# Mutational analysis of a minibinder against a Bacillales glyoxalase superfamily protein

The starting design was a helical minibinder of 88 residues that lay across a loop-rich surface of its target, a glyoxalase superfamily protein from Bacillales. All structures and binding changes described here were computed, not measured.

Target sequence: MAQFEIAGTTPILRMYDEEATKQFYTEFLEFRMDWEHRYEPDLPLYMQVSSGGCILHLSGHFGDGTPGTAVRIGVRNTEAFHDMLAAKRYKHARPGYNREERSVTLHDPSGNLLRFYEEIES

Starting design: GHEGYLKYIRKEIRKALKGIISDEDIERFIALIVEFFAIMLALKEADPDSDLTDEEFEEEFTEFVKKQIKIVAAQGLYQQRLRRLRRQ

Modelled complex:
């Protein structure tokens, strides 16, 4: 009589450049670097980054993820999030803020599309 | 524009990975590389601060492809080693 409950999801996104990806997620987006893993020194990196309840995996393994994959990421106060991004030096695409949708759309260094949207408390 | 360059890149990938991973996986890798090229080109063209010429963009992309070939080859050789060891 076992019950089960699906408890969430963790997207696996394509990572082509390990250093650029770490810089984008931790320095630009200010996500936490949670952990990283390699099976051997010459094999690709696999890593987890997070911010609040958002957990993402970035994989250098061929077979994981596809360029152009999109994820929607809920943010409380997207304008403040955009202001934080806009205050940083130009090393990444300049993010535009969509005032009607209250959203920010970014491409990461591997071509993944991140759509940050305003999440109203549910 | 870039069609001749991409034809060259596809040929180089096939040559480098033949026998290391399956032909099917080689074509899947090529498709992903070509898609990434299109995304990166669109981002370059949308960036008002970008000074890269087409030739410079292609040169940087070639170095990226070389890195990716090494990574995929390492994965393929690792999988071949695992299959040999599991038979023992």
């Amino acid at each position: 009589m076992a019950q089960f409950e699906i408890a969430g999801t963790t997207p696996i996104l394509r990572m082509y450049d390990e250093e650029a990806t770490k810089q984008f997620y931790t320095e630009f987006l200010e996500f936490r670097m949670d952990w990283e893993h390699r099976y051997e020194p010459d094999l690709p990196l696999y890593m987890q980054v997070s911010s609040g309840g958002c957990i993402l995996h970035l994989s250098g393994h061929f077979g994981d993820g596809t360029p152009g994959t999109a994820v929607r990421i809920g943010v409380r106060n997207t304008e403040a999030f955009h202001d934080m991004l806009a205050a940083k030096r130009y090393k990444h695409a300049r993010p535009g803020y969509n005032r009607e949708e209250r959203s920010v759309t970014l491409h990461d260094p591997s071509g993944n599309l991140l759509r940050f949207y305003e999440e109203i408390e549910s | 524009g870039h069609e001749g360059y991409l034809k060259y890149i596809r040929k180089e990938i096939r040559k480098a990975l033949k026998g290391i991973i399956s032909d099917e996986d080689i074509e899947r890798f090529i498709a992903l590389i070509v898609e990434f090229f299109a995304i990166m080109l669109a981002l370059k063209e949308a960036d008002p601060d970008s000074d890269l010429t087409d030739e410079e963009f292609e040169e940087e992309f070639t170095e990226f492809v070389k890195k990716q070939i090494k990574i995929v080859a390492a994965q393929g050789l690792y999988q071949q080693r695992l299959r040999r060891l599991r038979r023992q």

Along the binder's second helix, Asp25, Phe29 and Leu32 gathered around target Phe62, with Leu32 also reaching Thr66 and Pro67. Binder Phe36 rested against target Tyr16, Pro67 and Ser110, while binder Ile39 and Leu43 met target Pro67 and His107, respectively. From the third helix, Phe64 and Gln68 engaged target Tyr16, and Ile71, Val72 and Gln75 together covered target Pro44, His61 and Phe62. Binder Tyr78 and Arg81 reached target Glu40.

Each design was made from, and compared with, the best one so far, termed the baseline.

## 1. Design F36L/A74N/R81E

F36L/A74N/R81E was predicted to give a far looser binder than the baseline. Binder Phe36 had contacted target Tyr16, Pro67 and Ser110, Ala74 had grazed target Asp42 and Leu43, and Arg81 had formed a salt bridge with target Glu40. The variant could not be placed reliably on the target. Losing an aromatic ring and setting two acids side by side were both plausible costs, but they could not be separated.

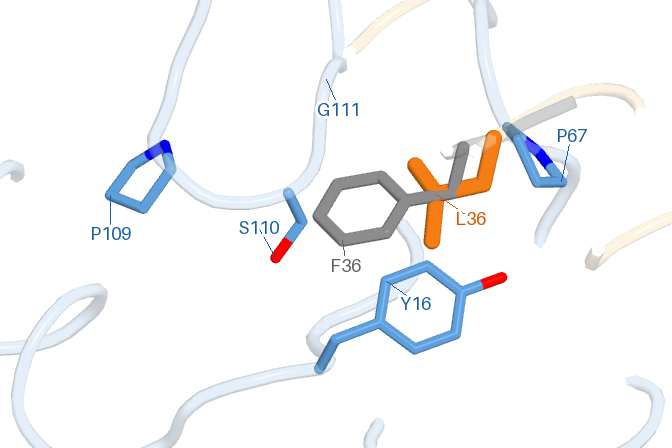
Binder mutation F36L, with the old side chain in gray, the new one in orange and target residues, including Tyr16, Pro67 and Ser110, in blue. The close-ups each come from a single predicted structure, whose polar contacts are dashed; the text follows the consensus of the predictions, so the two can differ.

## 2. Design D25H/L32Y/F36W

Variant D25H/L32Y/F36W was classed as strongly lowering predicted affinity. It put larger, ring-bearing side chains where binder Asp25 and Leu32 had met target Phe62, and where Phe36 had met target Tyr16 and Pro67. Crowding along the second helix was a reasonable inference, although no dependable complex emerged to confirm it.

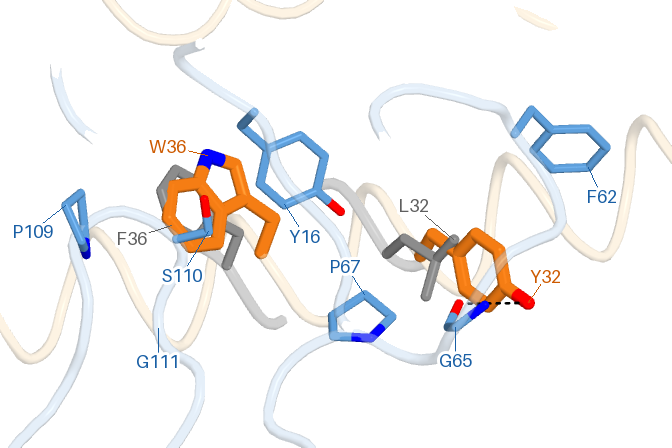
Binder mutations L32Y and F36W near target Tyr16, Phe62, Pro67 and Ser110.

## 3. Design F29Y/M40H/A74Y

Modelling suggested that F29Y/M40H/A74Y severely hindered recognition of the target. Binder Phe29, which had leaned on target Phe62, acquired a polar hydroxyl. Rings also replaced Met40, which had skimmed target Pro109 and Gly111, and the small Ala74. The binding geometry became uncertain, and no single mutation could be blamed.

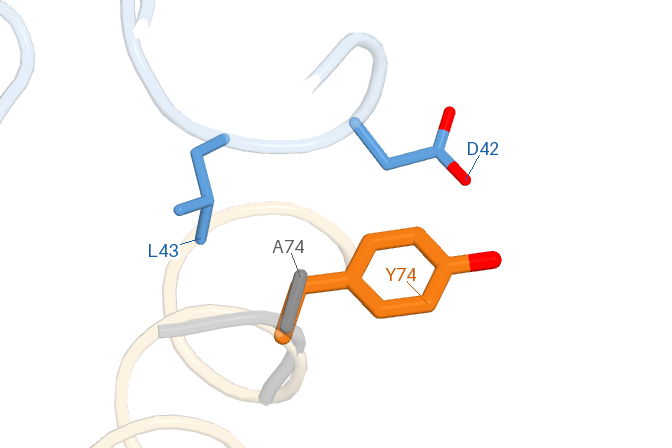
Binder mutation A74Y beside target Asp42 and Leu43.

## 4. Design I39V/M40R/A74L

Introducing I39V/M40R/A74L decreased the binder's predicted affinity. Valine shortened the side chain that had rested on target Pro67, while arginine and leucine added charge and bulk at marginal contacts. Poorer coverage of the proline may have contributed, but the new contacts could not be established.

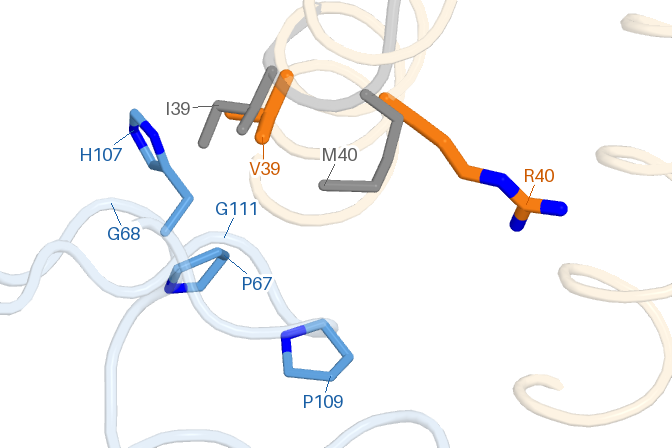
Binder mutations I39V and M40R near target Pro67, His107, Pro109 and Gly111.

## 5. Design F36K/Y78W

The computed effect of F36K/Y78W was highly unfavorable for binding. A flexible, charged lysine probably made a poor substitute for binder Phe36 against the rings of target Tyr16 and Pro67. Tryptophan might also have fitted less well than Tyr78 against target Glu40 and Leu43. Without a credible bound structure, both explanations remained open.

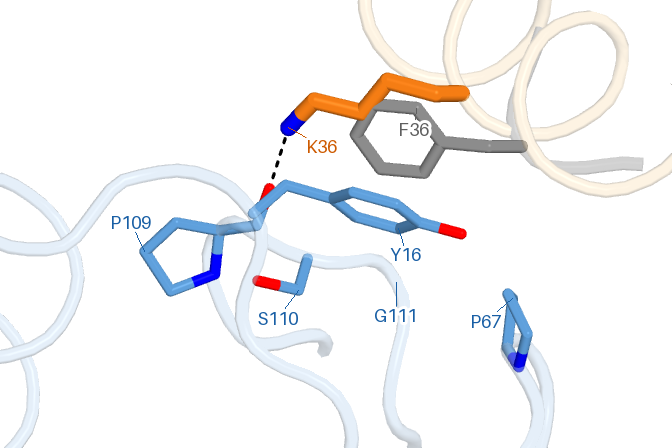
Binder mutation F36K with target Tyr16, Pro67 and Ser110.

## 6. Design A74L/Q75N/R81H

A74L/Q75N/R81H was predicted to loosen binding greatly. Binder Gln75 had nestled against target Pro44 and hydrogen-bonded to His61 and the Phe62 backbone. Asparagine kept the amide but may have lacked the reach, and histidine, being shorter and mostly uncharged, was unlikely to replace Arg81 opposite target Glu40. No trustworthy placement was obtained, so these costs and any role of binder Leu74 stayed conjectural.

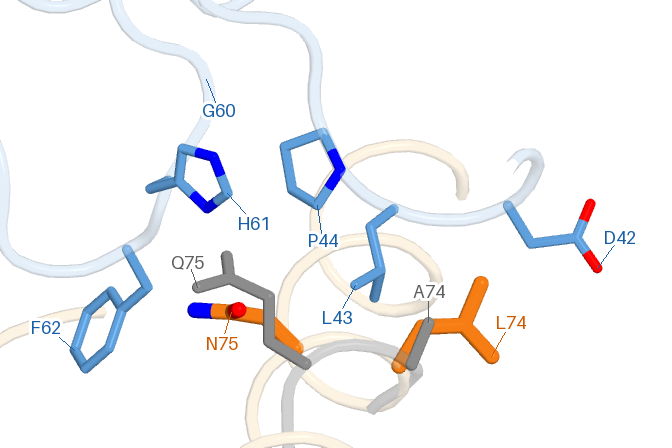
Binder mutations Q75N and A74L near target Asp42, Pro44, His61 and Phe62.

## 7. Design Y8W/D23P/I71F

Variant Y8W/D23P/I71F roughly preserved predicted affinity. Binder positions 8 and 23 had no persistent target contact before or after. Phe71 kept the contact of Ile71 with target Pro44 and extended it to target Leu43, while binder Ala74 settled against target Asp42. The added packing brought no evident benefit, and the starting design remained the baseline.

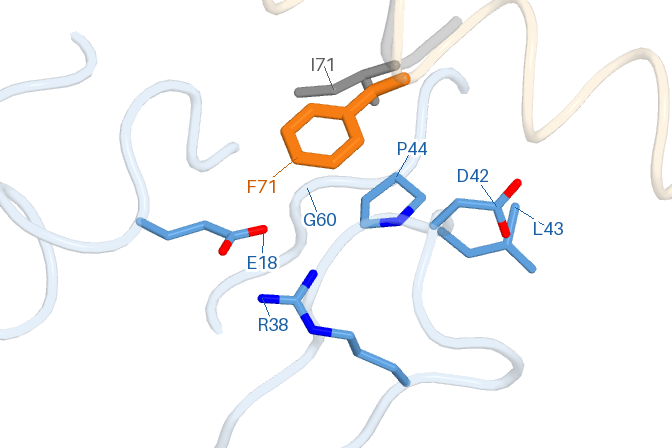
Binder mutation I71F beside target Asp42, Leu43 and Pro44.

## 8. Design D25N/F29Y/L32I

The model indicated that D25N/F29Y/L32I hindered recognition. Binder Asn25 and Tyr29 still met target Phe62, but Ile32 retained only target Pro67, giving up Phe62 and Thr66. Binder Val72 also parted from Phe62. Isoleucine, which branches closer to the backbone than leucine, may have matched this loop less well, although its effect was not isolated.

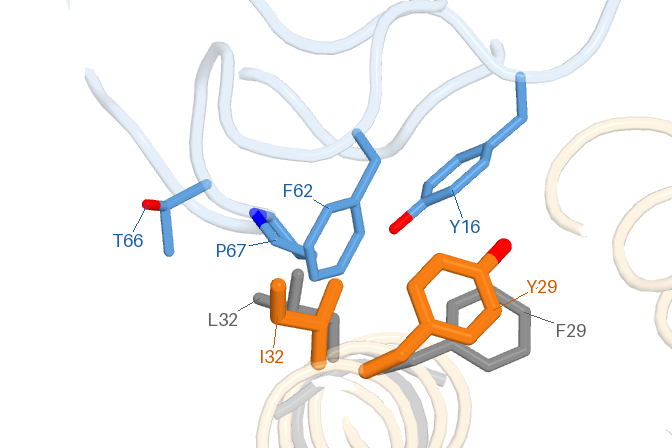
Binder mutations L32I and F29Y with target Tyr16, Phe62, Thr66 and Pro67.

## 9. Design D25H/R28A/D49E

Introducing D25H/R28A/D49E reduced the computed affinity. Binder His25 lay against target Phe62 as aspartate had. Arg28 had brushed target Phe62 and Gly63, whereas Ala28 brushed only Phe62, and Glu49, in a binder loop, came just within reach of target Arg94. These small differences did not explain the loss.

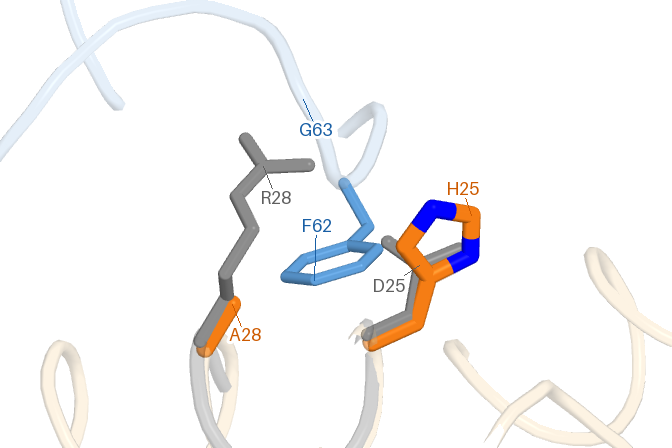
Binder mutations D25H and R28A near target Phe62 and Gly63.

## 10. Design D25S/L43F/A74L

The predicted effect of D25S/L43F/A74L was unfavorable. Binder Ser25 kept only a glancing contact with target Phe62, Phe43 stayed on target His107, and Leu74 pressed against target Asp42. Elsewhere, binder Phe36 left target Pro67, and Gln75 lost its hydrogen bond to target His61. The bulkier residues may have shifted how the helices sat.

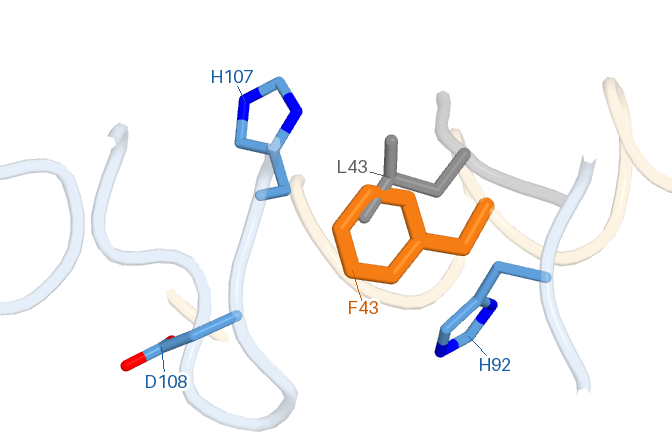
Binder mutation L43F beside target His92, His107 and Asp108.

## 11. Design F29M/E35Q

F29M/E35Q was predicted to give a far tighter binder, and it became the baseline. Binder Met29 took over the contact with target Phe62, and Gln35, like the glutamate before it, only grazed target Pro67. Binder Leu32 lost contact with Phe62, and the hydrogen bond from Gln75 to target His61 disappeared. The contacts therefore did not account for the gain. A more adaptable side chain at position 29, or removal of a charge beside the proline, could have contributed.

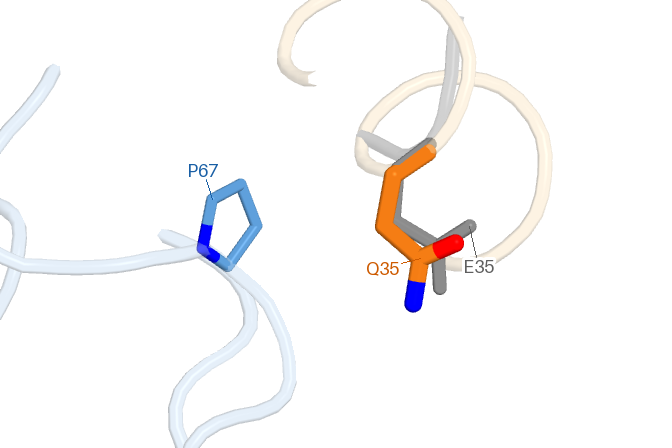
Binder mutation E35Q beside target Pro67.

## 12. Design F36W

Variant F36W was classed as sharply lowering predicted affinity relative to the new baseline. Tryptophan retained target Tyr16 and Ser110 but lost Pro67, and binder Leu43 separated from target His107. Here the loss belonged to a single mutation. The larger indole probably fitted this site poorly and displaced the neighboring stretch of helix.

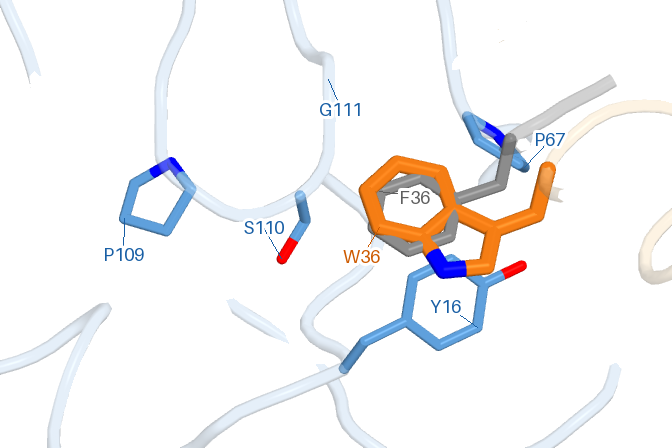
Binder mutation F36W with target Tyr16, Pro67 and Ser110.

## 13. Design L32M

Modelling suggested that L32M enhanced recognition, and it was carried forward with F29M/E35Q. Methionine contacted target Thr66 and Pro67 just as leucine had, while binder Arg28 ceased to pack against target Phe62. No new contact explained the improvement, though an unbranched chain may have settled more easily against the loop.

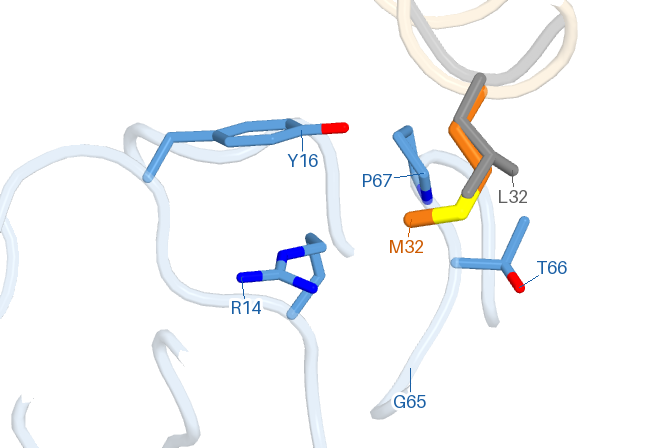
Binder mutation L32M near target Arg14, Tyr16, Thr66 and Pro67.

## 14. Design D25Y/M32E/Q68W

Introducing D25Y/M32E/Q68W greatly decreased predicted affinity. Binder Glu32 left target Thr66 but lay against Arg14, Tyr16 and Pro67, forming a salt bridge with Arg14 and a hydrogen bond to Tyr16. Binder Gln35 also gained packing against Pro67. However, Tyr25 scarcely reached target Phe62, and Trp68, though still against target Tyr16, lacked the hydrogen bond that Gln68 had made to its backbone. Those losses may have outweighed the new polar interactions.

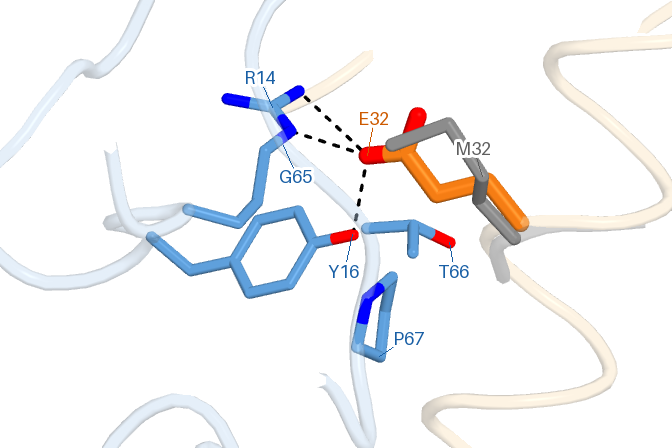
Binder mutation M32E near target Arg14, Tyr16, Thr66 and Pro67.

## 15. Design K7A/Q35E

The computed effect of K7A/Q35E was about neutral, and the baseline was retained. Binder position 7, in the first helix, made no lasting target contact with either residue. Gln35, which in this baseline hydrogen-bonded to the backbone of target Pro67, gave way to a glutamate that simply rested against the proline. That bond thus appeared dispensable, which cautioned against crediting E35Q alone for the gain in design 11.

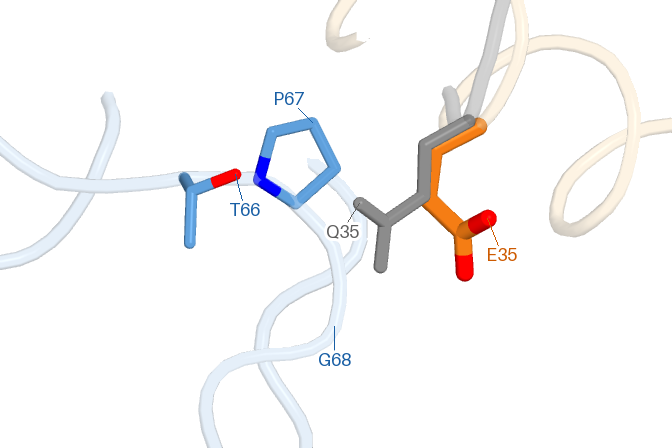
Binder mutation Q35E beside target Thr66, Pro67 and Gly68.

## 16. Design K11R/M29F/M32E

K11R/M29F/M32E was predicted to tighten binding, and it became the baseline. Binder position 11 remained without stable target contacts, and the restored Phe29 met target Phe62 as methionine had. Glu32 again exchanged target Thr66 for a salt bridge with Arg14 and a hydrogen bond to Tyr16, while keeping Pro67. This pairing of a carboxylate with a positive charge and a hydrogen-bond donor was the likeliest source of the gain, although it was not tested alone. The result also pointed to D25Y, Q68W or both as the liability in design 14.

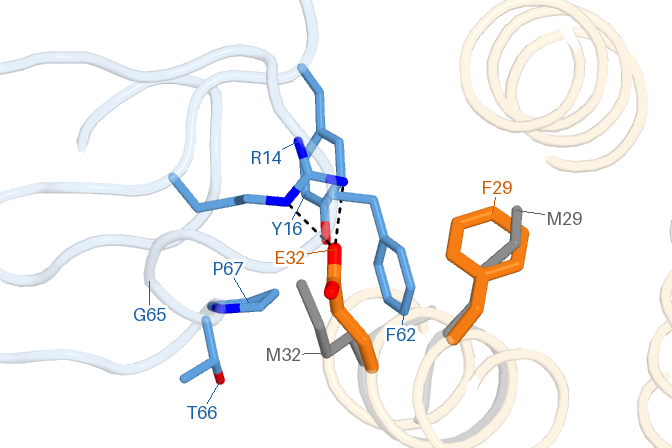
Binder mutations M32E and M29F with target Arg14, Tyr16, Phe62 and Pro67.

## The final design and the target's preferences

Design 16 was the best overall and was predicted to bind far better than the starting design. Because position 29 had reverted, its net mutations were K11R/L32E/E35Q.

Final sequence: GHEGYLKYIRREIRKALKGIISDEDIERFIAEIVQFFAIMLALKEADPDSDLTDEEFEEEFTEFVKKQIKIVAAQGLYQQRLRRLRRQ

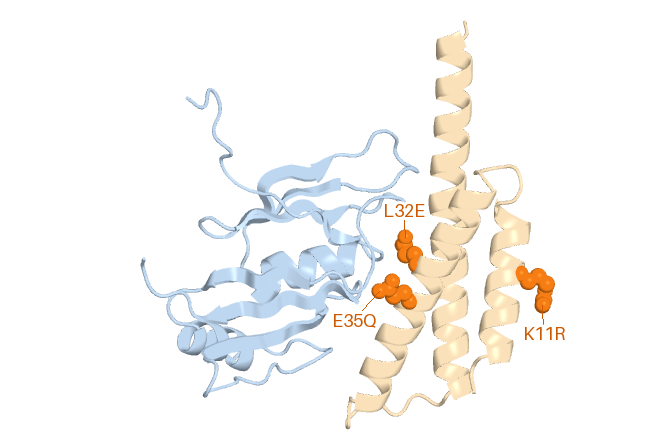
The final complex, with the target in pale blue, the binder in pale orange and side chains that differ from the start as orange spheres.

The predictions favored a binder that covered target Tyr16, Phe62 and Pro67 with closely fitted nonpolar side chains. On the second helix, this meant phenylalanine at 36, phenylalanine or methionine at 29 and isoleucine at 39, with leucine at 43 against target His107. Position 32 accepted methionine, but the best design placed glutamate there, facing target Arg14 and Tyr16. Position 35 tolerated glutamine or glutamate. On the third helix, the favored designs kept nonpolar Phe64, Ile71 and Val72, glutamines at 68 and 75 to bond with the target backbone, and Tyr78 and positively charged Arg81 beside target Glu40.

The clearest mutation to avoid was F36W, and designs with leucine or lysine at that position were also predicted to bind far worse. Every design that replaced binder Asp25, Met40, Gln68, Gln75 or Arg81, or enlarged Ala74, likewise lost predicted affinity, although always in combination with other mutations. Overall, the predictions favored preserved shape and well-placed polar partners over added bulk.